Designing a nanobody against molybdopterin-guanine dinucleotide biosynthesis protein B

This site on molybdopterin-guanine dinucleotide biosynthesis protein B from Pontibacillus poses a mixed chemical problem. Nonpolar side chains lie beside charged ones and exposed backbone, so a binder must cover greasy surface without stranding polar groups. All structures and binding effects here are computed predictions, not measurements.

Target sequence: MREYPFVILQVVGYKNSGKTSVITSLIKALQKEGLKVGTLKHHGHGGEPDKLDHGTDSSRHFDAGAVVSGVEGEGVFQWNVREKSWSLDELLNLYQPLGLDVVLVEGYKSEPYPKWVLLRDDRDVKLLKEVKNIYGIVTSGTISHDSVPCVPREEEETYIRIIKNQIKGELDGK

Starting nanobody: QVQLVESGGGLVQVGGSLRLSCVVSGSSFNIHQMGWYRQAPGKRREMVADINMFGLTEYAGSVKGRFTISRDNAKKTSYLQMNNVKPEDTGVYYCRLGGFSEYWGQGTQVTVSS

Computed backbone of the complex, before any changes:
């Protein structure tokens, strides 16, 4: 596991487990604390992700074969970068010069970073035996553990507070 | 501060057994991921065994079926039971603690002799 100038936390779970909702809530809570937040998501549905710069000149540059195309306006930068494949660590390296405090990673469940696991219910508990470095669990089910928080799915304020405090605790220890 | 202290290393005969222990101490913290790595002279440090809080274990192919990792959460201790050891198991064994930060022990020497 590489060391980065920011805290990395993964949010993992099966389809419709609420990963995007949890990350969105975390962004809001962390930004309220004055922290600079980056995010990264694995596109799990095959093919290239939709381009945010679709229909622009930079999108046309990329479609014509540019390996890298970019566009900036009003302090917002959008770019497309093509490689044969991207590892999570290669993408996190691209984030290093951006002055981030924390990067929230949606998915990439086989990766070894600290993570919260979202279980839709007790049918998903096998995921706990498929991932590493579990810092907490959100579930509608009955699972519990003496050393890791297990928070009901409906108690969003509770698990967002716990995750935020874990991230801040790591930042303060730096 | 977090400290990891390995013990149980030493000299062992081919086919014998050895049990390594790693005690974690320091400020209040949770032990989320524990593991054992090893390094033979002139080689890279390699994963030997790893265990999560729910008992998920992983092993290097070269030790699978011979080594067993376990943990005692109340004692903040990881164990590596090494059975049927081979000469290629010789090396310095390091305890690893995963998390937001990575921590390593000082290492304990294991030497397998014929």
């Amino acid at each position: 596991m590489r060391e980065y100038p920011f805290v990395i936390l993964q949010v993992v779970g099966y389809k419709n487990s609420g990963k995007t909702s949890v990350i969105t809530s975390l962004i809001k809570a962390l930004q309220k604390e004055g922290l600079k937040v980056g995010t990264l998501k694995h596109h799990g549905h095959g093919g290239e992700p939709d381009k945010l710069d679709h229909g622009t000149d930079s999108s046309r540059h990329f479609d014509a074969g540019a390996v890298v195309s970019g566009v900036e306006g009003e302090g917002v930068f959008q770019w497309n970068v093509r490689e044969k494949s991207w590892s999570l660590d290669e993408l996190l390296n691209l984030y290093q010069p951006l002055g981030l405090d924390v990067v929230l990673v949606e998915g990439y469940k086989s990766e070894p970073y600290p993570k919260w696991v979202l279980l839709r219910d007790d049918r998903d508990v096998k995921l706990l035996k498929e991932v590493k470095n579990i810092y907490g669990i959100v579930t509608s089910g009955t699972i519990s553990h003496d050393s890791v928080p297990c928070v009901p799915r409906e108690e969003e304020e509770t698990y967002i507070r716990i995750i935020k405090n874990q991230i801040k605790g790591e930042l303060d220890g730096k | 501060q977090v400290q990891l202290v390995e013990s149980g290393g030493g000299l062992v005969q081919v086919g014998g057994s050895l049990r390594l222990s790693c005690v974690v101490s320091g400020s209040s913290f949770n032990i989320h991921q524990m593991g054992w790595y090893r390094q033979a002279p002139g080689k890279r440090r390699e994963m030997v065994a790893d265990i999560n809080m729910f008992g998920l274990t992983e092993y290097a192919g070269s030790v699978k079926g011979r080594f067993t990792i376990s943990r005692d959460n109340a004692k903040k201790t990881s164990y590596l039971q090494m059975n049927n050891v081979k000469p290629e198991d010789t090396g310095v064994y390091y305890c690893r603690l995963g998390g937001f930060s990575e921590y390593w022990g000082q290492g304990t020497q294991v030497t397998v002799s014929s």

Numbering runs sequentially along each chain, with no antibody scheme. The nanobody's binding loops are CDR1, CDR2 and CDR3. Each mutant is built on and compared with the working design, the best so far.

1. What follows from tyrosine in place of Asp50 (CDR2) and asparagine in place of Ser101 (CDR3)? Predicted affinity is far lower. Asp50 forms a salt bridge with target Lys132, and Ser101 hydrogen-bonds to target Glu170. The mutant has no reliable pose, and losing the charge pair is one plausible cause.

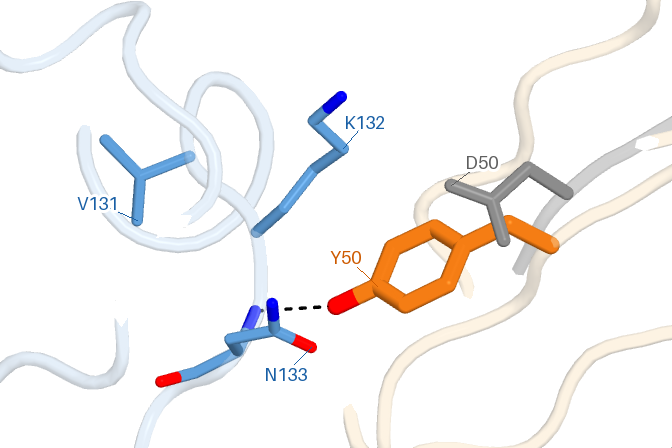
Tyrosine in place of Asp50 near Lys132, with the old side chain gray, the new one orange and target residues blue. In every panel, a dashed line is a polar contact in that particular model; the description keeps to bonds found in a majority of the models.

2. How does leucine in place of Phe54 (CDR2) fare with threonine in place of Gly99 (CDR3)? The pair comes out far behind in the prediction. Phe54 lies against target Leu128, Ile134, Ile137, His145 and Val148, while Gly99 only grazes the target. With no dependable pose, neither edit can be singled out.

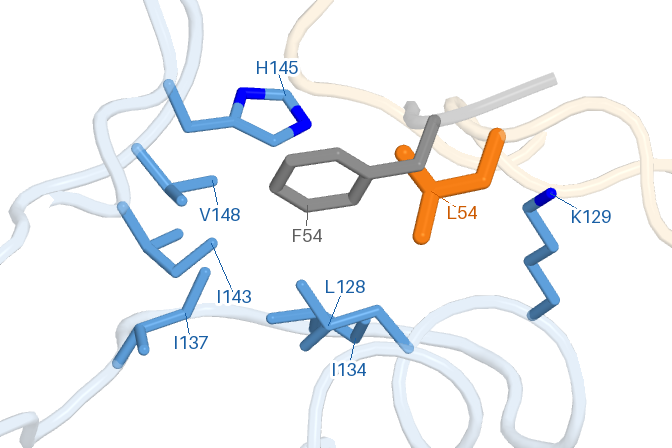
Leucine in place of Phe54, with target Leu128, Ile134, Ile137 and His145.

3. What about glutamate in place of Asn30 (CDR1) and alanine in place of Gly98 (CDR3)? By the model, binding is much less likely. The original residues merely brush target Ser147 and Asn133, respectively. Such light contacts do not explain why the mutant finds no settled pose.

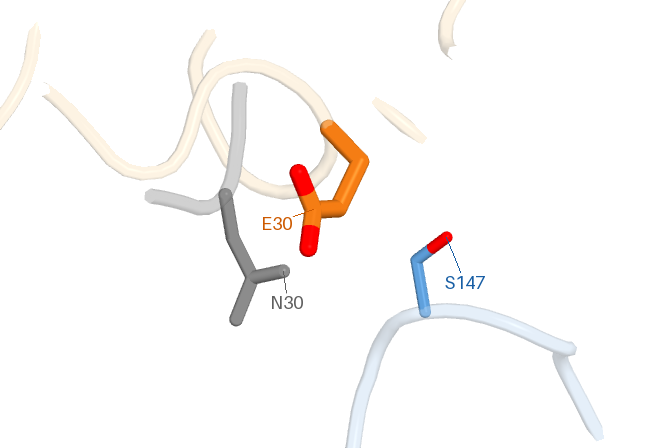
Glutamate in place of Asn30, with target Ser147.

4. What comes of threonine in place of Gln33 (CDR1) and tryptophan in place of Phe100 (CDR3)? Predicted affinity decreases sharply. Gln33 hydrogen-bonds to the backbone of target Asn133, and Phe100 rests on target Val7, Leu9, Pro114, Tyr135 and Glu170. Two contact points change at once, and the resulting pose is too uncertain to interpret.

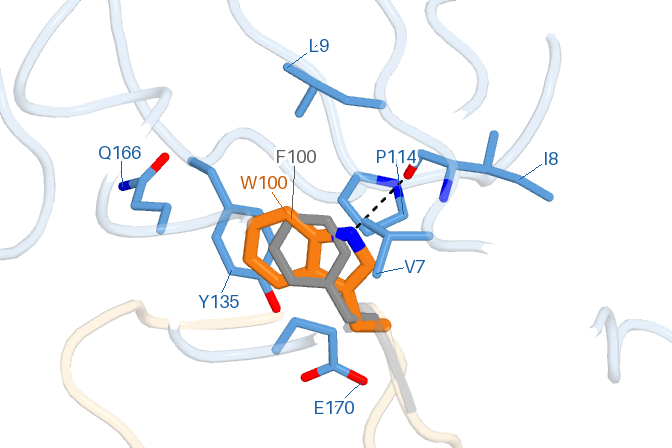
Tryptophan in place of Phe100, with target Val7, Leu9, Pro114 and Tyr135.

5. And asparagine in place of His32 (CDR1), with tryptophan in place of Phe100? Predicted affinity increases, and this becomes the working design. Asn32 keeps the hydrogen bond to the backbone of target Ile134 and adds packing on Asn133. Trp100 reaches further, to target Gln166 and Ile167, and hydrogen-bonds to the backbone of Ile8. A larger ring with an NH donor may suit this patch, though mutant 4 shows that its neighbors matter.

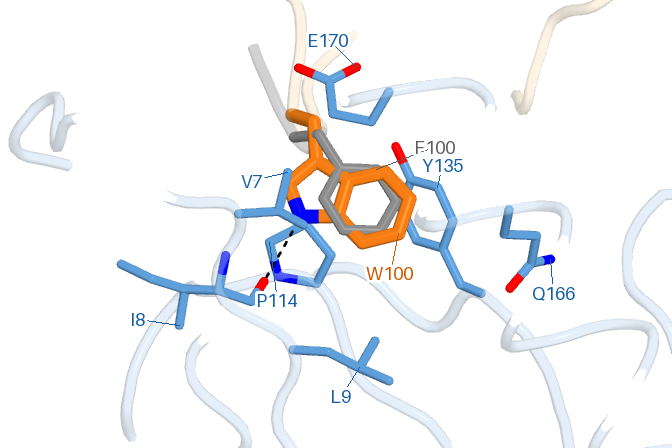
Tryptophan in place of Phe100, with target Ile8, Tyr135 and Gln166.

6. What happens with methionine in place of Asn30 and histidine in place of Trp100? The combination is predicted to be strongly deleterious. Asn30 has little contact to lose, whereas Trp100 covers a broad, largely nonpolar patch. Smaller, more polar histidine probably covers it poorly, but no trustworthy pose confirms this.

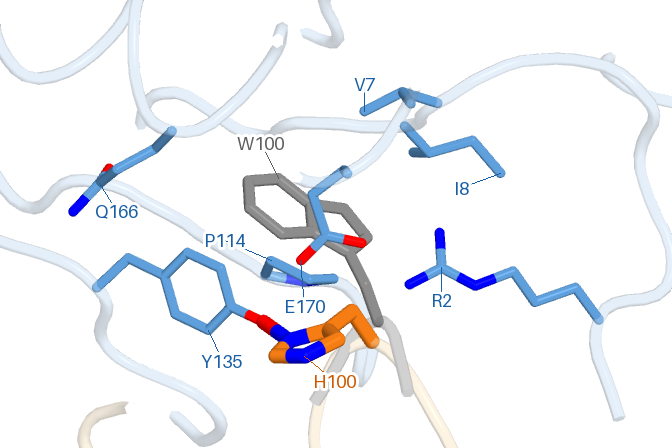
Histidine in place of Trp100, with target Val7, Pro114 and Tyr135.

7. How do phenylalanine in place of Asn30 and tyrosine in place of Ser101 perform? Predicted affinity is much lower. Asn30 skims target Tyr135 and Ser147, and Ser101 now only skims Glu170. Rings may be too bulky at these margins, although the mutant yields no clear pose.

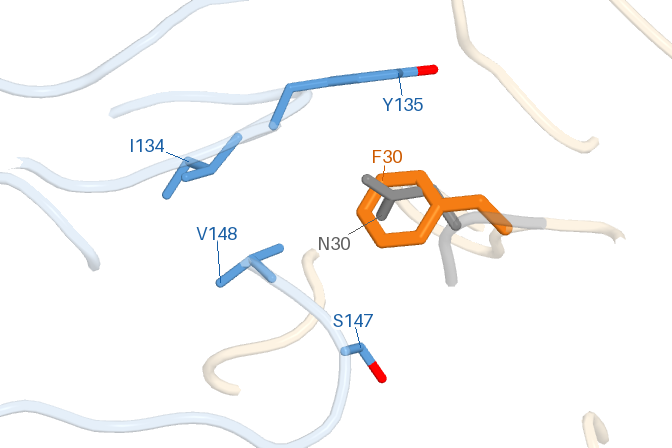
Phenylalanine in place of Asn30, with target Tyr135 and Ser147.

8. What is the effect of valine in place of Ile31 (CDR1) and glutamate in place of Asp50? The mutant comes out behind in the prediction. Glu50 preserves the salt bridge to target Lys132, but shorter Val31 draws back from target Ser147. Gly99 also loses a backbone hydrogen bond to target Asn133, and Trp100 leaves Ile167. Keeping the charge is apparently not enough.

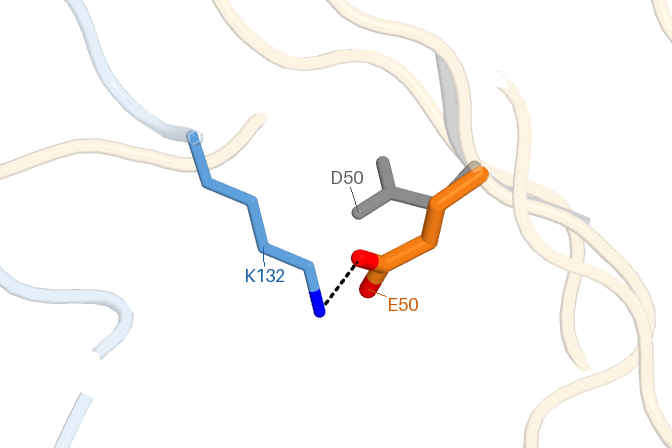
Glutamate in place of Asp50, with target Lys132.

9. Where do alanine in place of Asn32 and arginine in place of Phe54 lead? The model makes binding far less likely, with no convincing pose. Alanine lacks the amide that Asn32 presents near target Ile134, and arginine brings charge to a mostly nonpolar patch around target Leu128. Either could be costly.

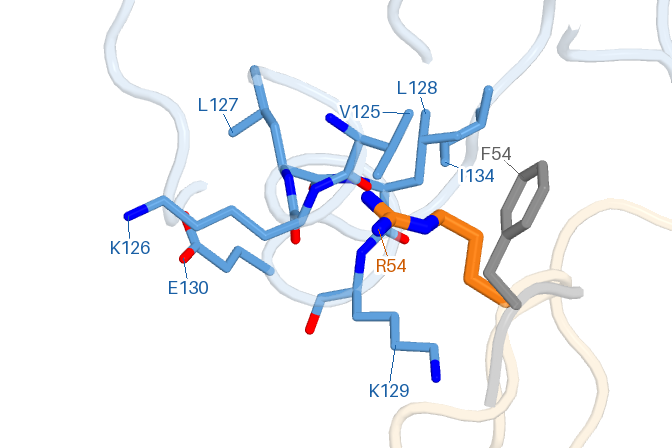
Arginine in place of Phe54, laid onto the earlier design's pose, with target Leu128, Lys129 and Ile134.

10. What of valine in place of Ile31 with tyrosine in place of Phe54? Predicted affinity is lower. Tyr54 keeps phenylalanine's partners and Met53 gains target Ile134, but Val31 loses steady contact with target Ser147. Mutant 8 shares Val31, which casts suspicion on that edit without isolating it.

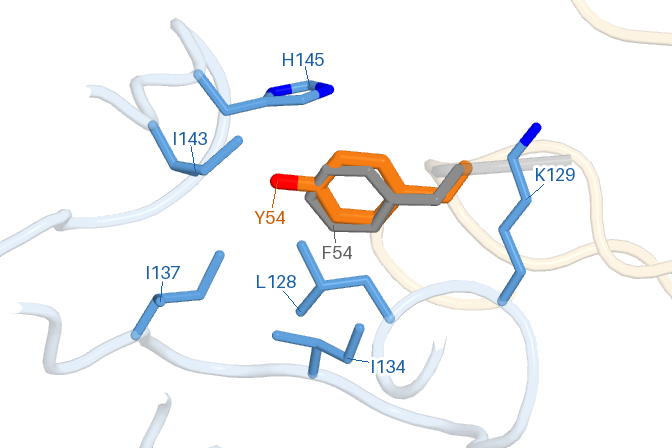
Tyrosine in place of Phe54, with target Leu128, Ile134, Ile137 and His145.

11. How does arginine in place of Gly98 combine with asparagine in place of Ser101? Predicted affinity decreases steeply. Arg98 only brushes target Pro112 and Asn133, Asn101 stays marginal at Glu170, and Trp100 slips off target Ile167. The added bulk buys no firm contact, though this hardly explains so large a drop.

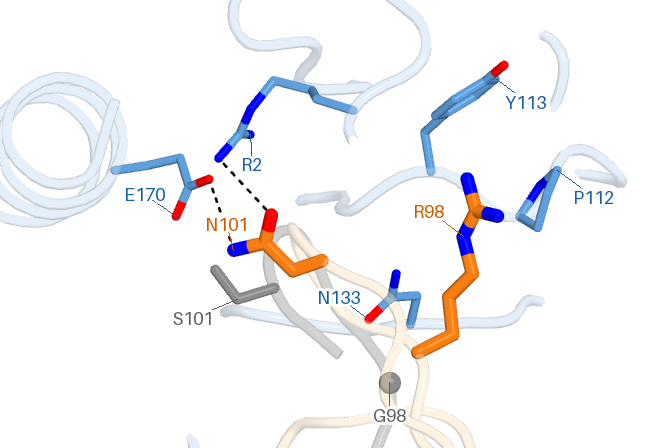
Arginine in place of Gly98 and asparagine in place of Ser101, with target Pro112, Asn133 and Glu170.

12. What results from leucine in place of both Phe54 and Gly98? This mutant comes out ahead in the prediction and becomes the working design. Leu54 keeps target Leu128 and His145 but gives up Ile134 and Ile137, while Leu98 packs against target Met1 and Asn133. Binder Ser101 gains a hydrogen bond to target Glu3, Glu102 meets Met1, and Leu56 meets Leu128. These gains seem to outweigh the losses, which include binder Asn52's hydrogen bond to the backbone of target Val131.

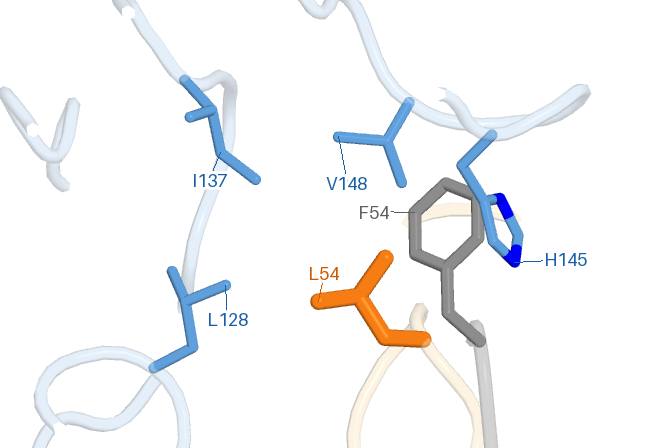
Leucine in place of Phe54, the old binder laid onto the new pose, with target Leu128, Ile137 and His145.

13. What do threonine in place of Gln33 and valine in place of Met53 (CDR2) do? They are predicted to be neutral and are not kept. Thr33 still touches target Lys132 and hydrogen-bonds to the backbone of Asn133, and Val53 still rests on target Val148. The shorter side chains appear to do the same jobs.

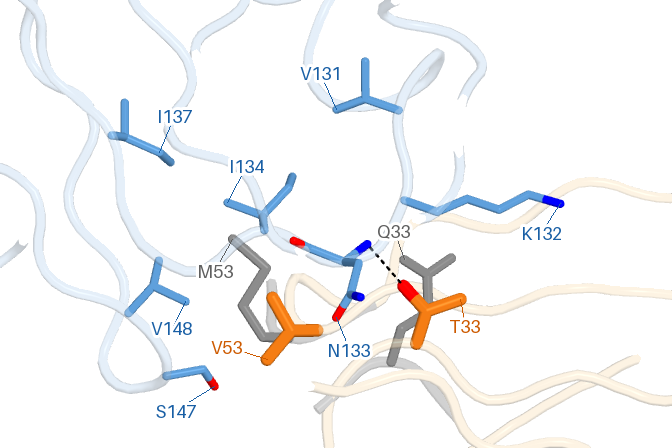
Valine in place of Met53 and threonine in place of Gln33, with target Lys132, Asn133 and Val148.

14. How about aspartate in place of Gln33 and threonine in place of Leu54? By the model, binding is less likely. Asp33 keeps the backbone bond to target Asn133 but stops packing on Lys132. Thr54 loses target Leu128, as do binder Asn52 and Leu56, suggesting that a short side chain here loosens the loop's hold.

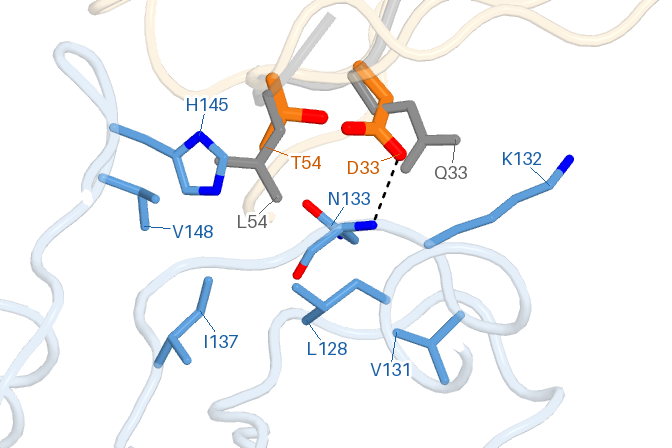
Threonine in place of Leu54 and aspartate in place of Gln33, with target Leu128, Lys132, Asn133 and His145.

15. What follows from glutamine in place of Asn30 and valine in place of Leu54? Predicted affinity is far lower. Gln30 gains packing on target Tyr135, and Asn32 a hydrogen bond to it, but Val54 no longer reaches target Leu128. Valine is nonpolar yet fares like threonine in losing that contact, so length may matter at 54.

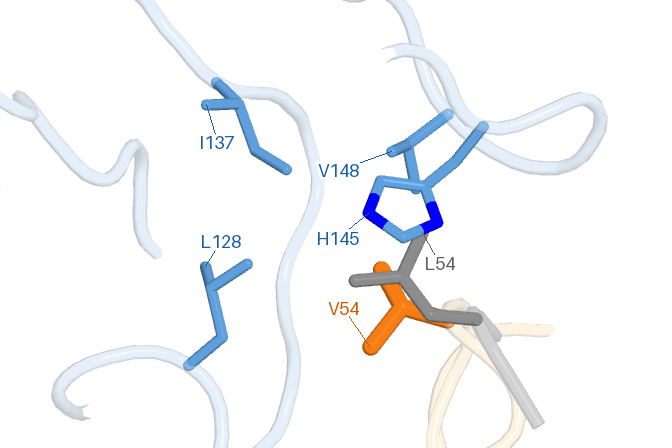
Valine in place of Leu54, with target Leu128 and His145.

16. How does valine in place of Met53 fare with threonine in place of Gly99? The pair is predicted to be beneficial and enters the working design. Val53 adds target Ser147 to its contact with Val148, and Thr99 retains the backbone hydrogen bond to target Asn133. Threonine may stiffen the loop, but mutant 2 shows that any benefit depends on context.

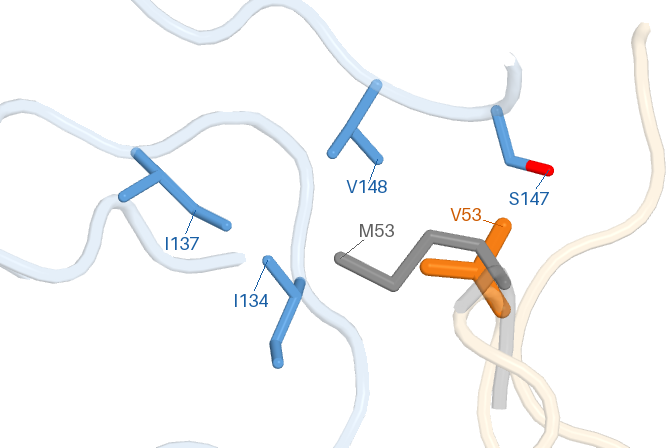
Valine in place of Met53, with target Ser147 and Val148.

17. What happens with serine in place of Asn32 and phenylalanine in place of Leu98? The mutant falls far behind in the prediction. Ser32 keeps asparagine's contacts, Phe98 adds target Pro112 to Met1, and binder Arg96 moves away from the like charge of target Lys132. These changes look harmless and do not explain the result.

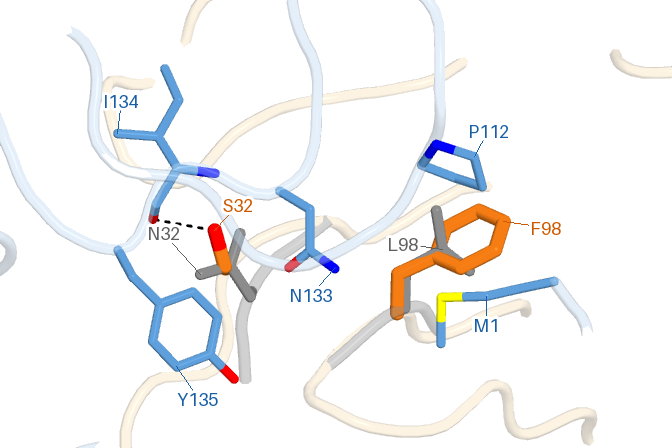
Serine in place of Asn32 and phenylalanine in place of Leu98, with target Met1, Pro112 and Ile134.

18. What comes of phenylalanine in place of Leu56 and asparagine in place of Glu58, both in CDR2? Predicted affinity is about the same, so the working design stands. Phe56 covers target Leu128 and Lys129 as leucine does. Glu58, initially salt-bridged to target Lys132, now only grazes it, which may be why its charge seems dispensable.

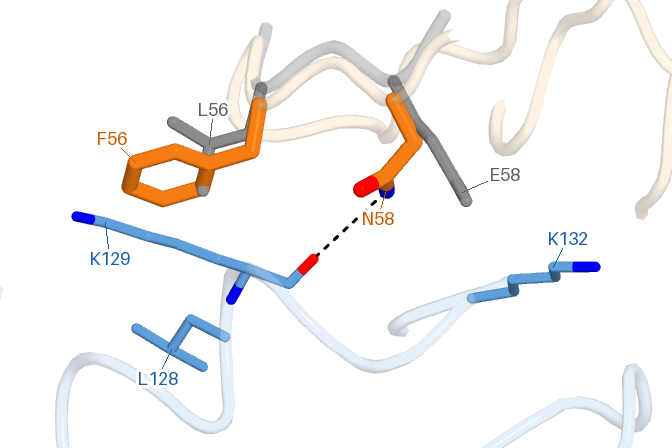
Phenylalanine in place of Leu56 and asparagine in place of Glu58, with target Leu128, Lys129 and Lys132.

The best design overall is mutant 16, carrying Asn32, Val53, Leu54, Leu98, Thr99 and Trp100. It comes out far ahead of the start in the prediction, with a confidently modelled interface.

Final nanobody: QVQLVESGGGLVQVGGSLRLSCVVSGSSFNINQMGWYRQAPGKRREMVADINVLGLTEYAGSVKGRFTISRDNAKKTSYLQMNNVKPEDTGVYYCRLLTWSEYWGQGTQVTVSS

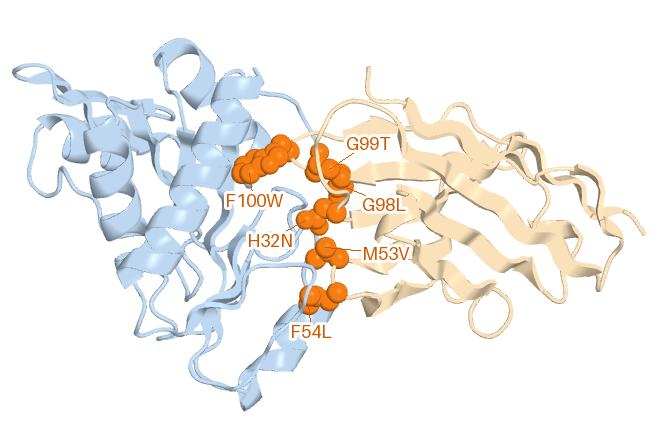
The final complex, with the target pale blue, the binder pale orange and side chains that differ from the start as orange spheres.

What does this target want? The predictions favor nonpolar anchors flanking a polar center. Binder position 100 suits a large aromatic, here tryptophan, over target Val7, Leu9, Pro114 and Tyr135. Position 54 suits a hydrophobe long enough to reach target Leu128, supported by nonpolar residues at 53 and 56. Leucine at 98 covers target Met1.

In the center, binder Asn32, Gln33, Asn52 and the backbone of Thr99 hydrogen-bond to the target's backbone, and Asp50 pairs with target Lys132. At the edge, binder Ser101 bonds to target Glu3.

The predictions discourage short or charged residues at 54, histidine at 100, arginine or phenylalanine at 98, and replacing Asn30, Ile31, Asn32, Asp50 or Ser101. Every edit comes paired with another, however, and several appear in both stronger and weaker predicted binders, so each preference needs checking in its new surroundings.